Interviewer: Which surface of the target, a heme-binding protein, does this antibody Fv cover?

Designer: Mainly two helices rich in charged residues, a neighbouring strand and the chain's C-terminal end. All structures and outcomes here are computed, with no experiment behind them.

Interviewer: The target sequence is MMIISIRGGLMYKKDVLSLDQVRESMDSMLNKGLEEPNRPIAIAILDDNTNLLNYARMDGCRLNPQGVAIRKAYTAVMFGQNSSDFAQRLKNENRQVTDFGNPSLVAVKGGVVVMSSNGDILGGIGVSGLTAEEDEEIALLGLKALDI

The starting binder is VH: DVQLQESGPSLVKPSQTLSLTCSVTGDSIKYRFNSWIRKFPGNRLEYMGYVVYSDTKHYNPSLKSRISITRDTSKNQYYLDLNSVTTEDTATYYCANGVTRYWGQGTLVTVSA VL: DIVLTQSPATLSVTPGNSVSLSCRASQSIGRFLHWYQQKSHESPRLLIKFSSKLMSGIPSRFSGSGSGTDFTLSINSVETEDFGMYFCQQIVYAVDTFGGGTKLEIK

Backbone model:
Amino acid sequence: MMIISIRGGLMYKKDVLSLDQVRESMDSMLNKGLEEPNRPIAIAILDDNTNLLNYARMDGCRLNPQGVAIRKAYTAVMFGQNSSDFAQRLKNENRQVTDFGNPSLVAVKGGVVVMSSNGDILGGIGVSGLTAEEDEEIALLGLKALDI
Amino acid sequence: DVQLQESGPSLVKPSQTLSLTCSVTGDSIKYRFNSWIRKFPGNRLEYMGYVVYSDTKHYNPSLKSRISITRDTSKNQYYLDLNSVTTEDTATYYCANGVTRYWGQGTLVTVSA
Amino acid sequence: DIVLTQSPATLSVTPGNSVSLSCRASQSIGRFLHWYQQKSHESPRLLIKFSSKLMSGIPSRFSGSGSGTDFTLSINSVETEDFGMYFCQQIVYAVDTFGGGTKLEIK
């Protein structure tokens, strides 16, 4: 007698970022950042539950970028959109980030959401230490290297 | 199965705008890098640029003021516009998805009078 | 700008022999280099990502190595289906660049 497991009714499966993907992403962004060692950055990669998967900072990175990198990634995961899109949304709605009552949010470019092809949130990348535009460009390199 | 298909004119006159469409089936373009690459006579490949997510775009600096990549996620299509073409823009044009894992078949575009 | 220089431009080989194709970057790109194969009348196919990671469905006779500026694609015991163009691509910058290609042809 064969017993058929009822997986679909009790548990669900989801894709998650692998350590290999996260390492490639971090290395790609660090490779770019280290081209200019006198302009240090911090980089954070979070999973879909906003848990830290990887973090790096270049030598000499100031305290503010170190924390802001995490907050940019966090914001991207929490809203399922890049932090630049979140910032534009707040501007369009004439709202402030403080309206959300969550001090971990930041409305500045440099946070990039990681989405599956199905539209599921897999995580987020945050970069801080350069201009907002440069931070986002580096985060997009990290997204490319995740190879989703 | 992900499939990409380029469509558009095969002949364009100098100074005109080259416009191509990439139609994608089997995957949504919404959360992917939507890229254009071209191959010149003599087998040289050039990455032209991409659009991703909420229309974030990056273009090859050599094409900067001439290129526009746009998309319509409701049709699952994205587009290339290349202005002011010359005979040097004669190439096979490919669309690609993701980390260039999936490529279209390519379409030859000839620029000549 | 990153320039990728592939050599040789053409490589003639008898099926069954092994070959190595070179790609050299003008500055360090870590391991962030992909290898593509393009046969006549086909679109490019991704063979190897991140210098050494073989794509699913690609025969194990293909391998890649290198980091920094010097990269190698190796084909152990070349088969007739392997003839065609091979390109390297750097993926470190927002806009990628390709090498000039190596044509692998029958000797």
């Amino acid at each position: 007698m064969m017993i058929i497991s009822i997986r679909g009714g009790l548990m669900y499966k989801k894709d998650v970022l692998s350590l290999d993907q996260v390492r490639e992403s971090m290395d790609s962004m660090l490779n770019k950042g280290l081209e200019e060692p006198n302009r240090p950055i911090a980089i954070a990669i979070l999973d879909d539950n906003t848990n830290l998967l990887n973090y790096a900072r270049m030598d000499g990175c100031r305290l503010n970028p170190q924390g802001v990198a995490i907050r940019k990634a966090y914001t991207a995961v929490m809203f399922g959109q890049n932090s630049s899109d979140f910032a534009q949304r707040l501007k369009n709605e004439n709202r402030q980030v403080t309206d959300f009552g969550n001090p971990s949010l930041v409305a500045v470019k440099g946070g990039v959401v990681v989405m599956s092809s199905n539209g599921d949130i897999l995580g987020g990348i945050g970069v801080s230490g350069l201009t907002a535009e440069e931070d986002e460009e580096i985060a997009l390199l990290g997204l490319k290297a995740l190879d989703i | 199965d992900v499939q990409l298909q380029e469509s558009g004119p095969s002949l364009v006159k100098p100074s005109q705008t080259l416009s191509l469409t990439c139609s994608v089936t089997g995957d949504s373009i919404k959360y992917r890098f939507n890229s254009w690459i071209r191959k010149f006579p003599g087998n040289r490949l050039e990455y032209m640029g991409y659009v991703v997510y909420s229309d974030t775009k990056h273009y090859n600096p050599s094409l900067k003021s001439r290129i526009s990549i746009t998309r319509d996620t409701s049709k699952n299509q994205y587009y290339l516009d290349l202005n002011s073409v010359t005979t040097e823009d004669t190439a096979t044009y490919y669309c690609a998805n993701g980390v260039t894992r999936y490529w279209g078949q390519g379409t030859l575009v000839t620029v000549s009078a | 700008d990153i320039v990728l220089t592939q050599s040789p431009a053409t490589l003639s080989v008898t099926p069954g022999n092994s070959v190595s194709l070179s790609c050299r970057a003008s500055q360090s790109i870590g391991r962030f280099l992909h290898w593509y194969q393009q046969k006549s009348h086909e679109s490019p196919r991704l063979l190897i990502k991140f210098s050494s990671k073989l794509m699913s469905g690609i025969p194990s006779r293909f391998s890649g190595s290198g980091s920094g500026t010097d990269f190698t694609l190796s084909i152990n015991s070349v088969e007739t289906e392997d003839f065609g163009m091979y390109f390297c691509q750097q993926i470190v910058y927002a806009v990628d660049t390709f090498g000039g290609g190596t044509k692998l042809e029958i000797k």

Numbering is sequential along each chain. Binder residues carry VH or VL, and unlabelled ones are the target's.

I'm tempted to drop the mutant with VL R31Y and VL D96G. Would I miss a better binder?

Designer: No, predicted binding falls far below the start, which remains the running best. VL R31 forms salt bridges with E24 and D27, and VL D96 with K144. The mutant has no reliable pose, plausibly because both charges go at once.

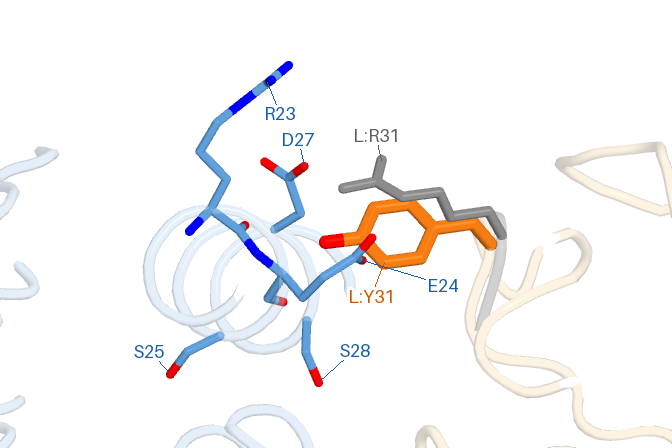
VL R31Y overlaid on the earlier pose near E24 and D27, with old side chains gray, new ones orange and target residues blue. These views use one predicted model apiece and draw its polar contacts as dashes; the discussion ignores those that don't recur across predictions.

Interviewer: Are VH G98Q, VL I91V and VL A94Y likely to make it stickier?

Designer: Yes, it is predicted to be stickier and becomes the running best. VL Y94 keeps alanine's backbone hydrogen bond to K144, adds packing against K32, E137 and L141, and bonds to the E137 backbone. VH Q98 reaches I148, where glycine made no lasting contact, while VL V91 gives up a faint touch on K144. The larger side chains probably fill unused space.

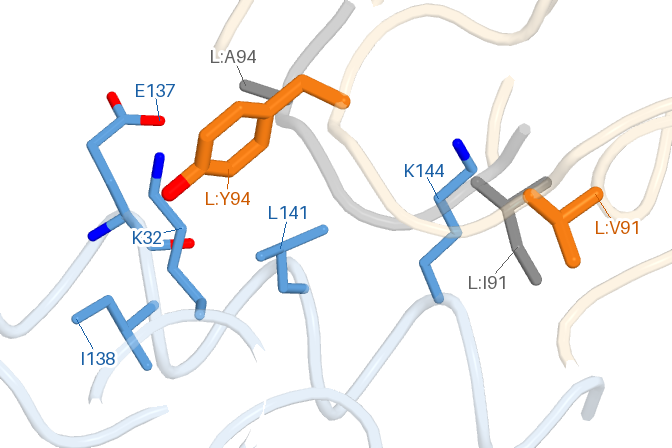
VL A94Y and VL I91V with K32, E137, L141 and K144.

Interviewer: Is the effect of VH S54N with VL F32H positive, negative or null?

Designer: Negative for predicted affinity, so neither is kept. VH S54 hydrogen-bonds to N82 and D85, but asparagine holds only D85. VL H32 trades phenylalanine's packing on D27 for a hydrogen bond and leans on E24, while VL R31 loses its D27 salt bridge. Either change could be responsible.

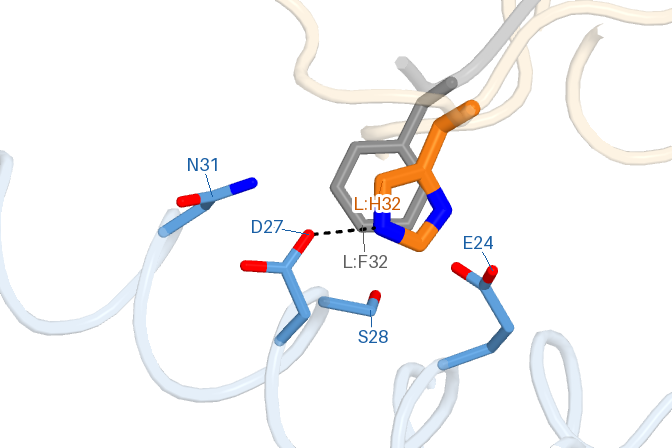
VL F32H beside E24, D27 and S28.

Interviewer: What would you anticipate from VL F32L with VL F50G?

Designer: A decline in modelled binding. Leucine meets E24 instead of D27 and S28, and glycine gives up VL F50's packing on E24 and A145. The bridge from VL R31 to D27 also goes. Removing both rings probably leaves this helix poorly covered.

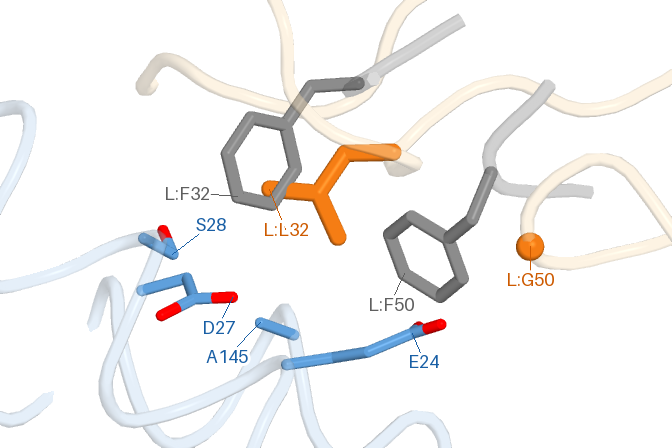
VL F32L and VL F50G with E24, D27, S28 and A145.

Interviewer: Would you expect VL R31H and VL Y93K to loosen the hold?

Designer: No, the predicted hold is about the same, and the running best stays. VL H31 replaces the salt bridges with a hydrogen bond to E24 and packing on D27. VL K93 forms a salt bridge with E35, which tyrosine hydrogen-bonded, but sits near the like-charged K32. Gains and losses may cancel.

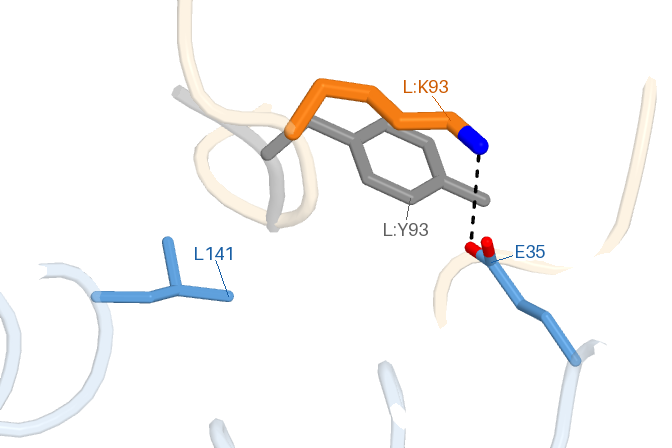
VL Y93K near E35 and L141.

Interviewer: Would I lose a better binder by skipping VH F33L with VL Y93V?

Designer: No, computed binding drops sharply, and no dependable pose emerges. In the running best, VH F33 rests on L143 and K144, and VL Y93 contacts E35 and bonds to K144 through its backbone. Leucine may be a poor substitute for the flat ring, but the changes can't be separated.

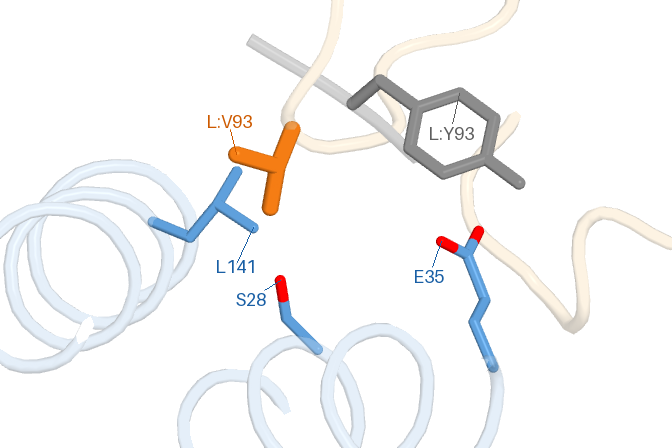
VL Y93V overlaid on the earlier pose near S28, E35 and L141.

Interviewer: Should VL K53R, VL V92I and VL Y93G make it stickier?

Designer: Yes, by prediction, and this becomes the running best. VL R53 retains the E24 salt bridge and adds packing on D20 and E24. VL I92 settles against N31, which valine only grazed. VL G93 loses E35 but keeps the backbone bond to K144, suggesting the tyrosine side chain is dispensable here.

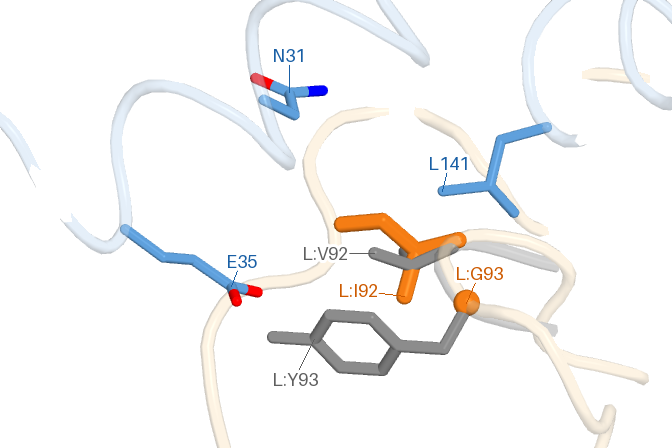
VL Y93G and VL V92I with N31, E35 and L141.

Interviewer: Which way do VH F33R, VH T56V and VH V99N move affinity?

Designer: Downward, in the prediction. VH R33 loses L143 and brings a positive charge close to K144, a likely penalty. VH V56 packs on L140 as threonine did. VH N99 swaps packing on K144 for contact with D147, including a hydrogen bond, and VL Y94 loses its backbone bond to K144.

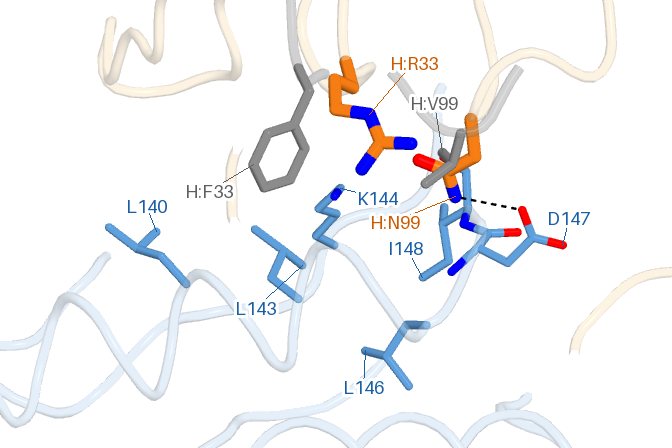
VH V99N and VH F33R near L143, K144 and D147.

Interviewer: What outcome do you foresee for VH Y31D with VH V99S?

Designer: Weaker predicted binding. VH D31 still touches M115, but a carboxylate probably suits methionine less than a ring does. VH S99 replaces valine's packing on K144 with a hydrogen bond to its backbone, possibly a poor exchange.

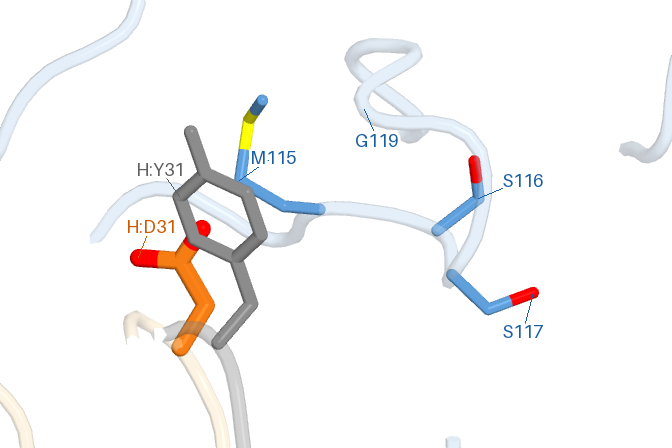
VH Y31D beside M115 and G119.

Interviewer: Do VH Y31F and VL F32S loosen the grip?

Designer: Yes, the modelled grip is far weaker. VH F31 keeps M115 and adds G119, whereas VL S32 loses the ring's packing on D27 and S28 and only skims the helix. VL G93 and VL Y94 both lose their backbone bonds to K144. I suspect the small serine, though it isn't tested alone.

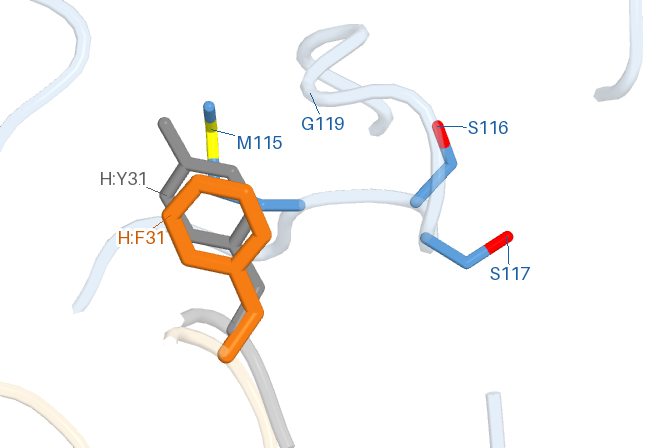
VH Y31F beside M115 and G119.

Interviewer: If I set aside VL F50L with VL Y94L, do I miss an improvement?

Designer: No, binding is expected to decline. VL L50 keeps E24 but loses A145, and VL L94 exchanges K32 for L140. Even with a new salt bridge from VH R101 to D147, the leucines seem to fit less well than the rings.

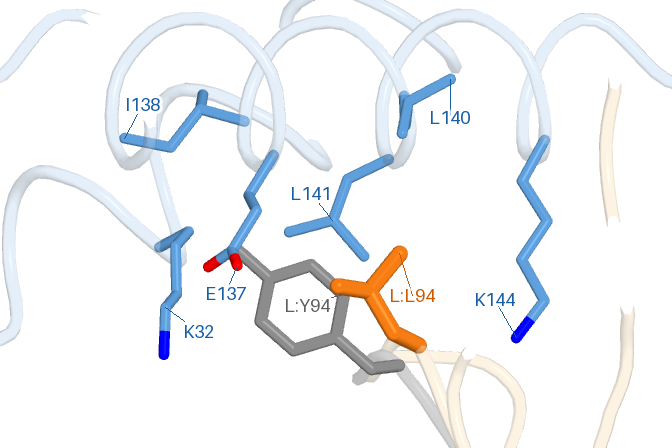
VL Y94L among K32, E137, L140 and L141.

Interviewer: Is the mutant with VH T56F and VL G30I likely to be stickier?

Designer: Yes, predicted binding improves, making it the running best. VH F56 offers L140 a broader nonpolar face than threonine, and VL I30 reaches N31 where glycine had no stable contact. VH Y50 also gains packing on K144. Added packing may outweigh VL Y94's lost backbone bond to K144.

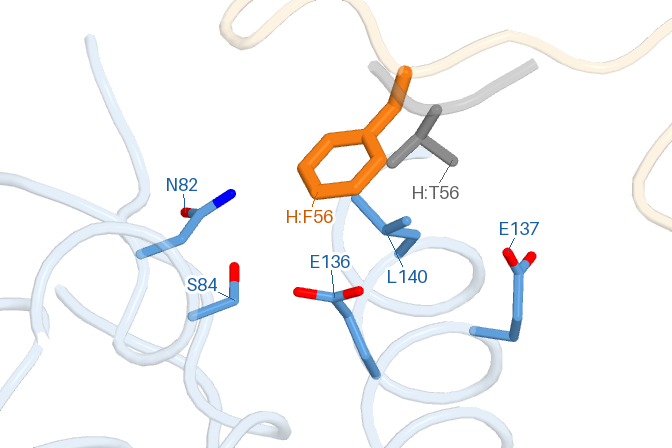
VH T56F near E136, E137 and L140.

Interviewer: Are VH F33P, VL K49S and VL D96N together positive, negative or null?

Designer: Strongly negative in the prediction, with no trustworthy pose. They remove the ring on L143 and K144, framework residue VL K49's salt bridge to D147, and VL D96's bridge to K144. Any of these losses could matter.

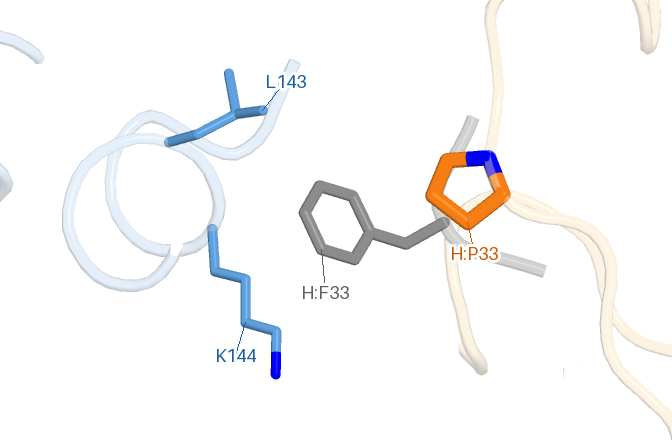
VH F33P beside L143 and K144.

Interviewer: What would you anticipate from VH Y50D, VH Y53I and VH Q98D?

Designer: A decline in computed binding. VH Y53 packs on V113 and L143 and hydrogen-bonds to the V113 backbone. Isoleucine has no hydroxyl and only brushes that patch. Both aspartates give up packing on K144, and VH D98 lies near the similarly charged D147.

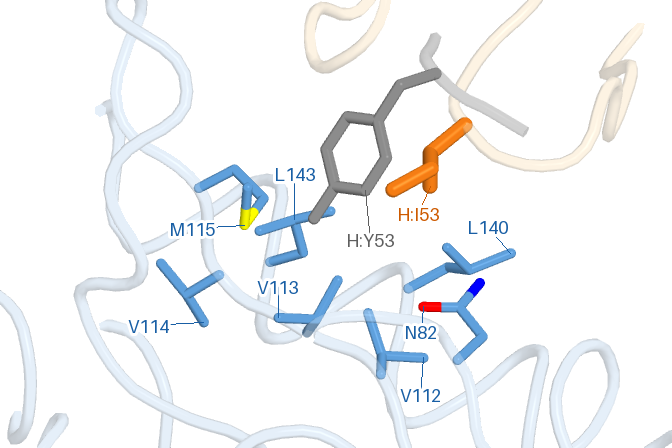
VH Y53I near V113, M115 and L143.

Interviewer: Would you expect VL F32H with VL V95I to loosen the hold?

Designer: No, the predicted hold tightens, and both are kept. VL H32 gives up packing on D27 and S28 but stays against E24 and hydrogen-bonds to its backbone. VL R53 gains a D20 salt bridge, and VL I92 a backbone bond to S28. VL I95, like valine, makes no persistent target contact, so its role is unexplained. The same histidine appears earlier in a weaker mutant, so its companion change or surroundings probably matter.

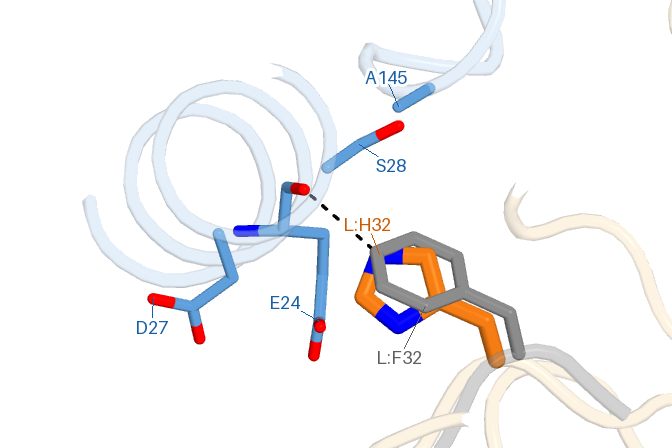
VL F32H with E24, D27, S28 and A145.

Interviewer: Which design comes out best overall?

Designer: That last mutant, predicted to bind far better than the start, with a confidently modelled interface. It carries VH T56F and G98Q, plus VL G30I, F32H, K53R, I91V, V92I, Y93G, A94Y and V95I.

Its sequence is VH: DVQLQESGPSLVKPSQTLSLTCSVTGDSIKYRFNSWIRKFPGNRLEYMGYVVYSDFKHYNPSLKSRISITRDTSKNQYYLDLNSVTTEDTATYYCANQVTRYWGQGTLVTVSA VL: DIVLTQSPATLSVTPGNSVSLSCRASQSIIRHLHWYQQKSHESPRLLIKFSSRLMSGIPSRFSGSGSGTDFTLSINSVETEDFGMYFCQQVIGYIDTFGGGTKLEIK

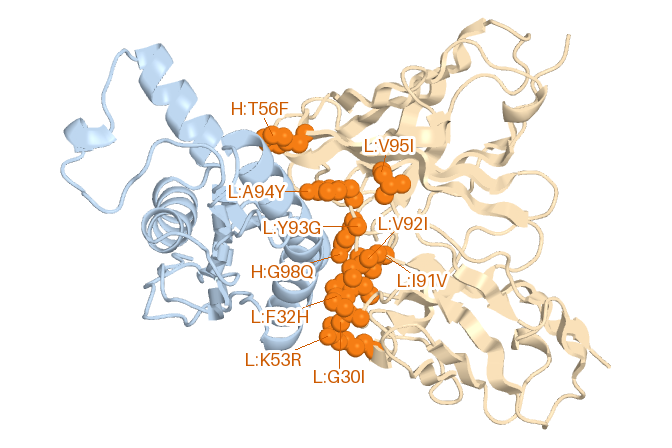
The final complex, target pale blue and binder pale orange, with side chains that differ from the start as orange spheres.

Interviewer: So what does this target want from a binder?

Designer: The predictions favor matched charges around aromatic packing, though changes come in groups, so individual roles are inferred. VL R31 and VL R53 face the acidic D20, E24 and D27 patch, VL K49 pairs with D147, and VL D96 with K144. Rings suit VH 33 on L143 and K144, VH 31 and VH 53 on the strand, VH 56 on L140, VL 94 on L141, and VL 32 and VL 50 by E24. VH Q98 reaches I148, and isoleucines at VL 30 and VL 92 add helix packing, while VL 93 can be glycine.

The predictions disfavor replacing those rings with small or aliphatic side chains, placing positive charge beside K144, and stripping out VL D96 along with other charged anchors.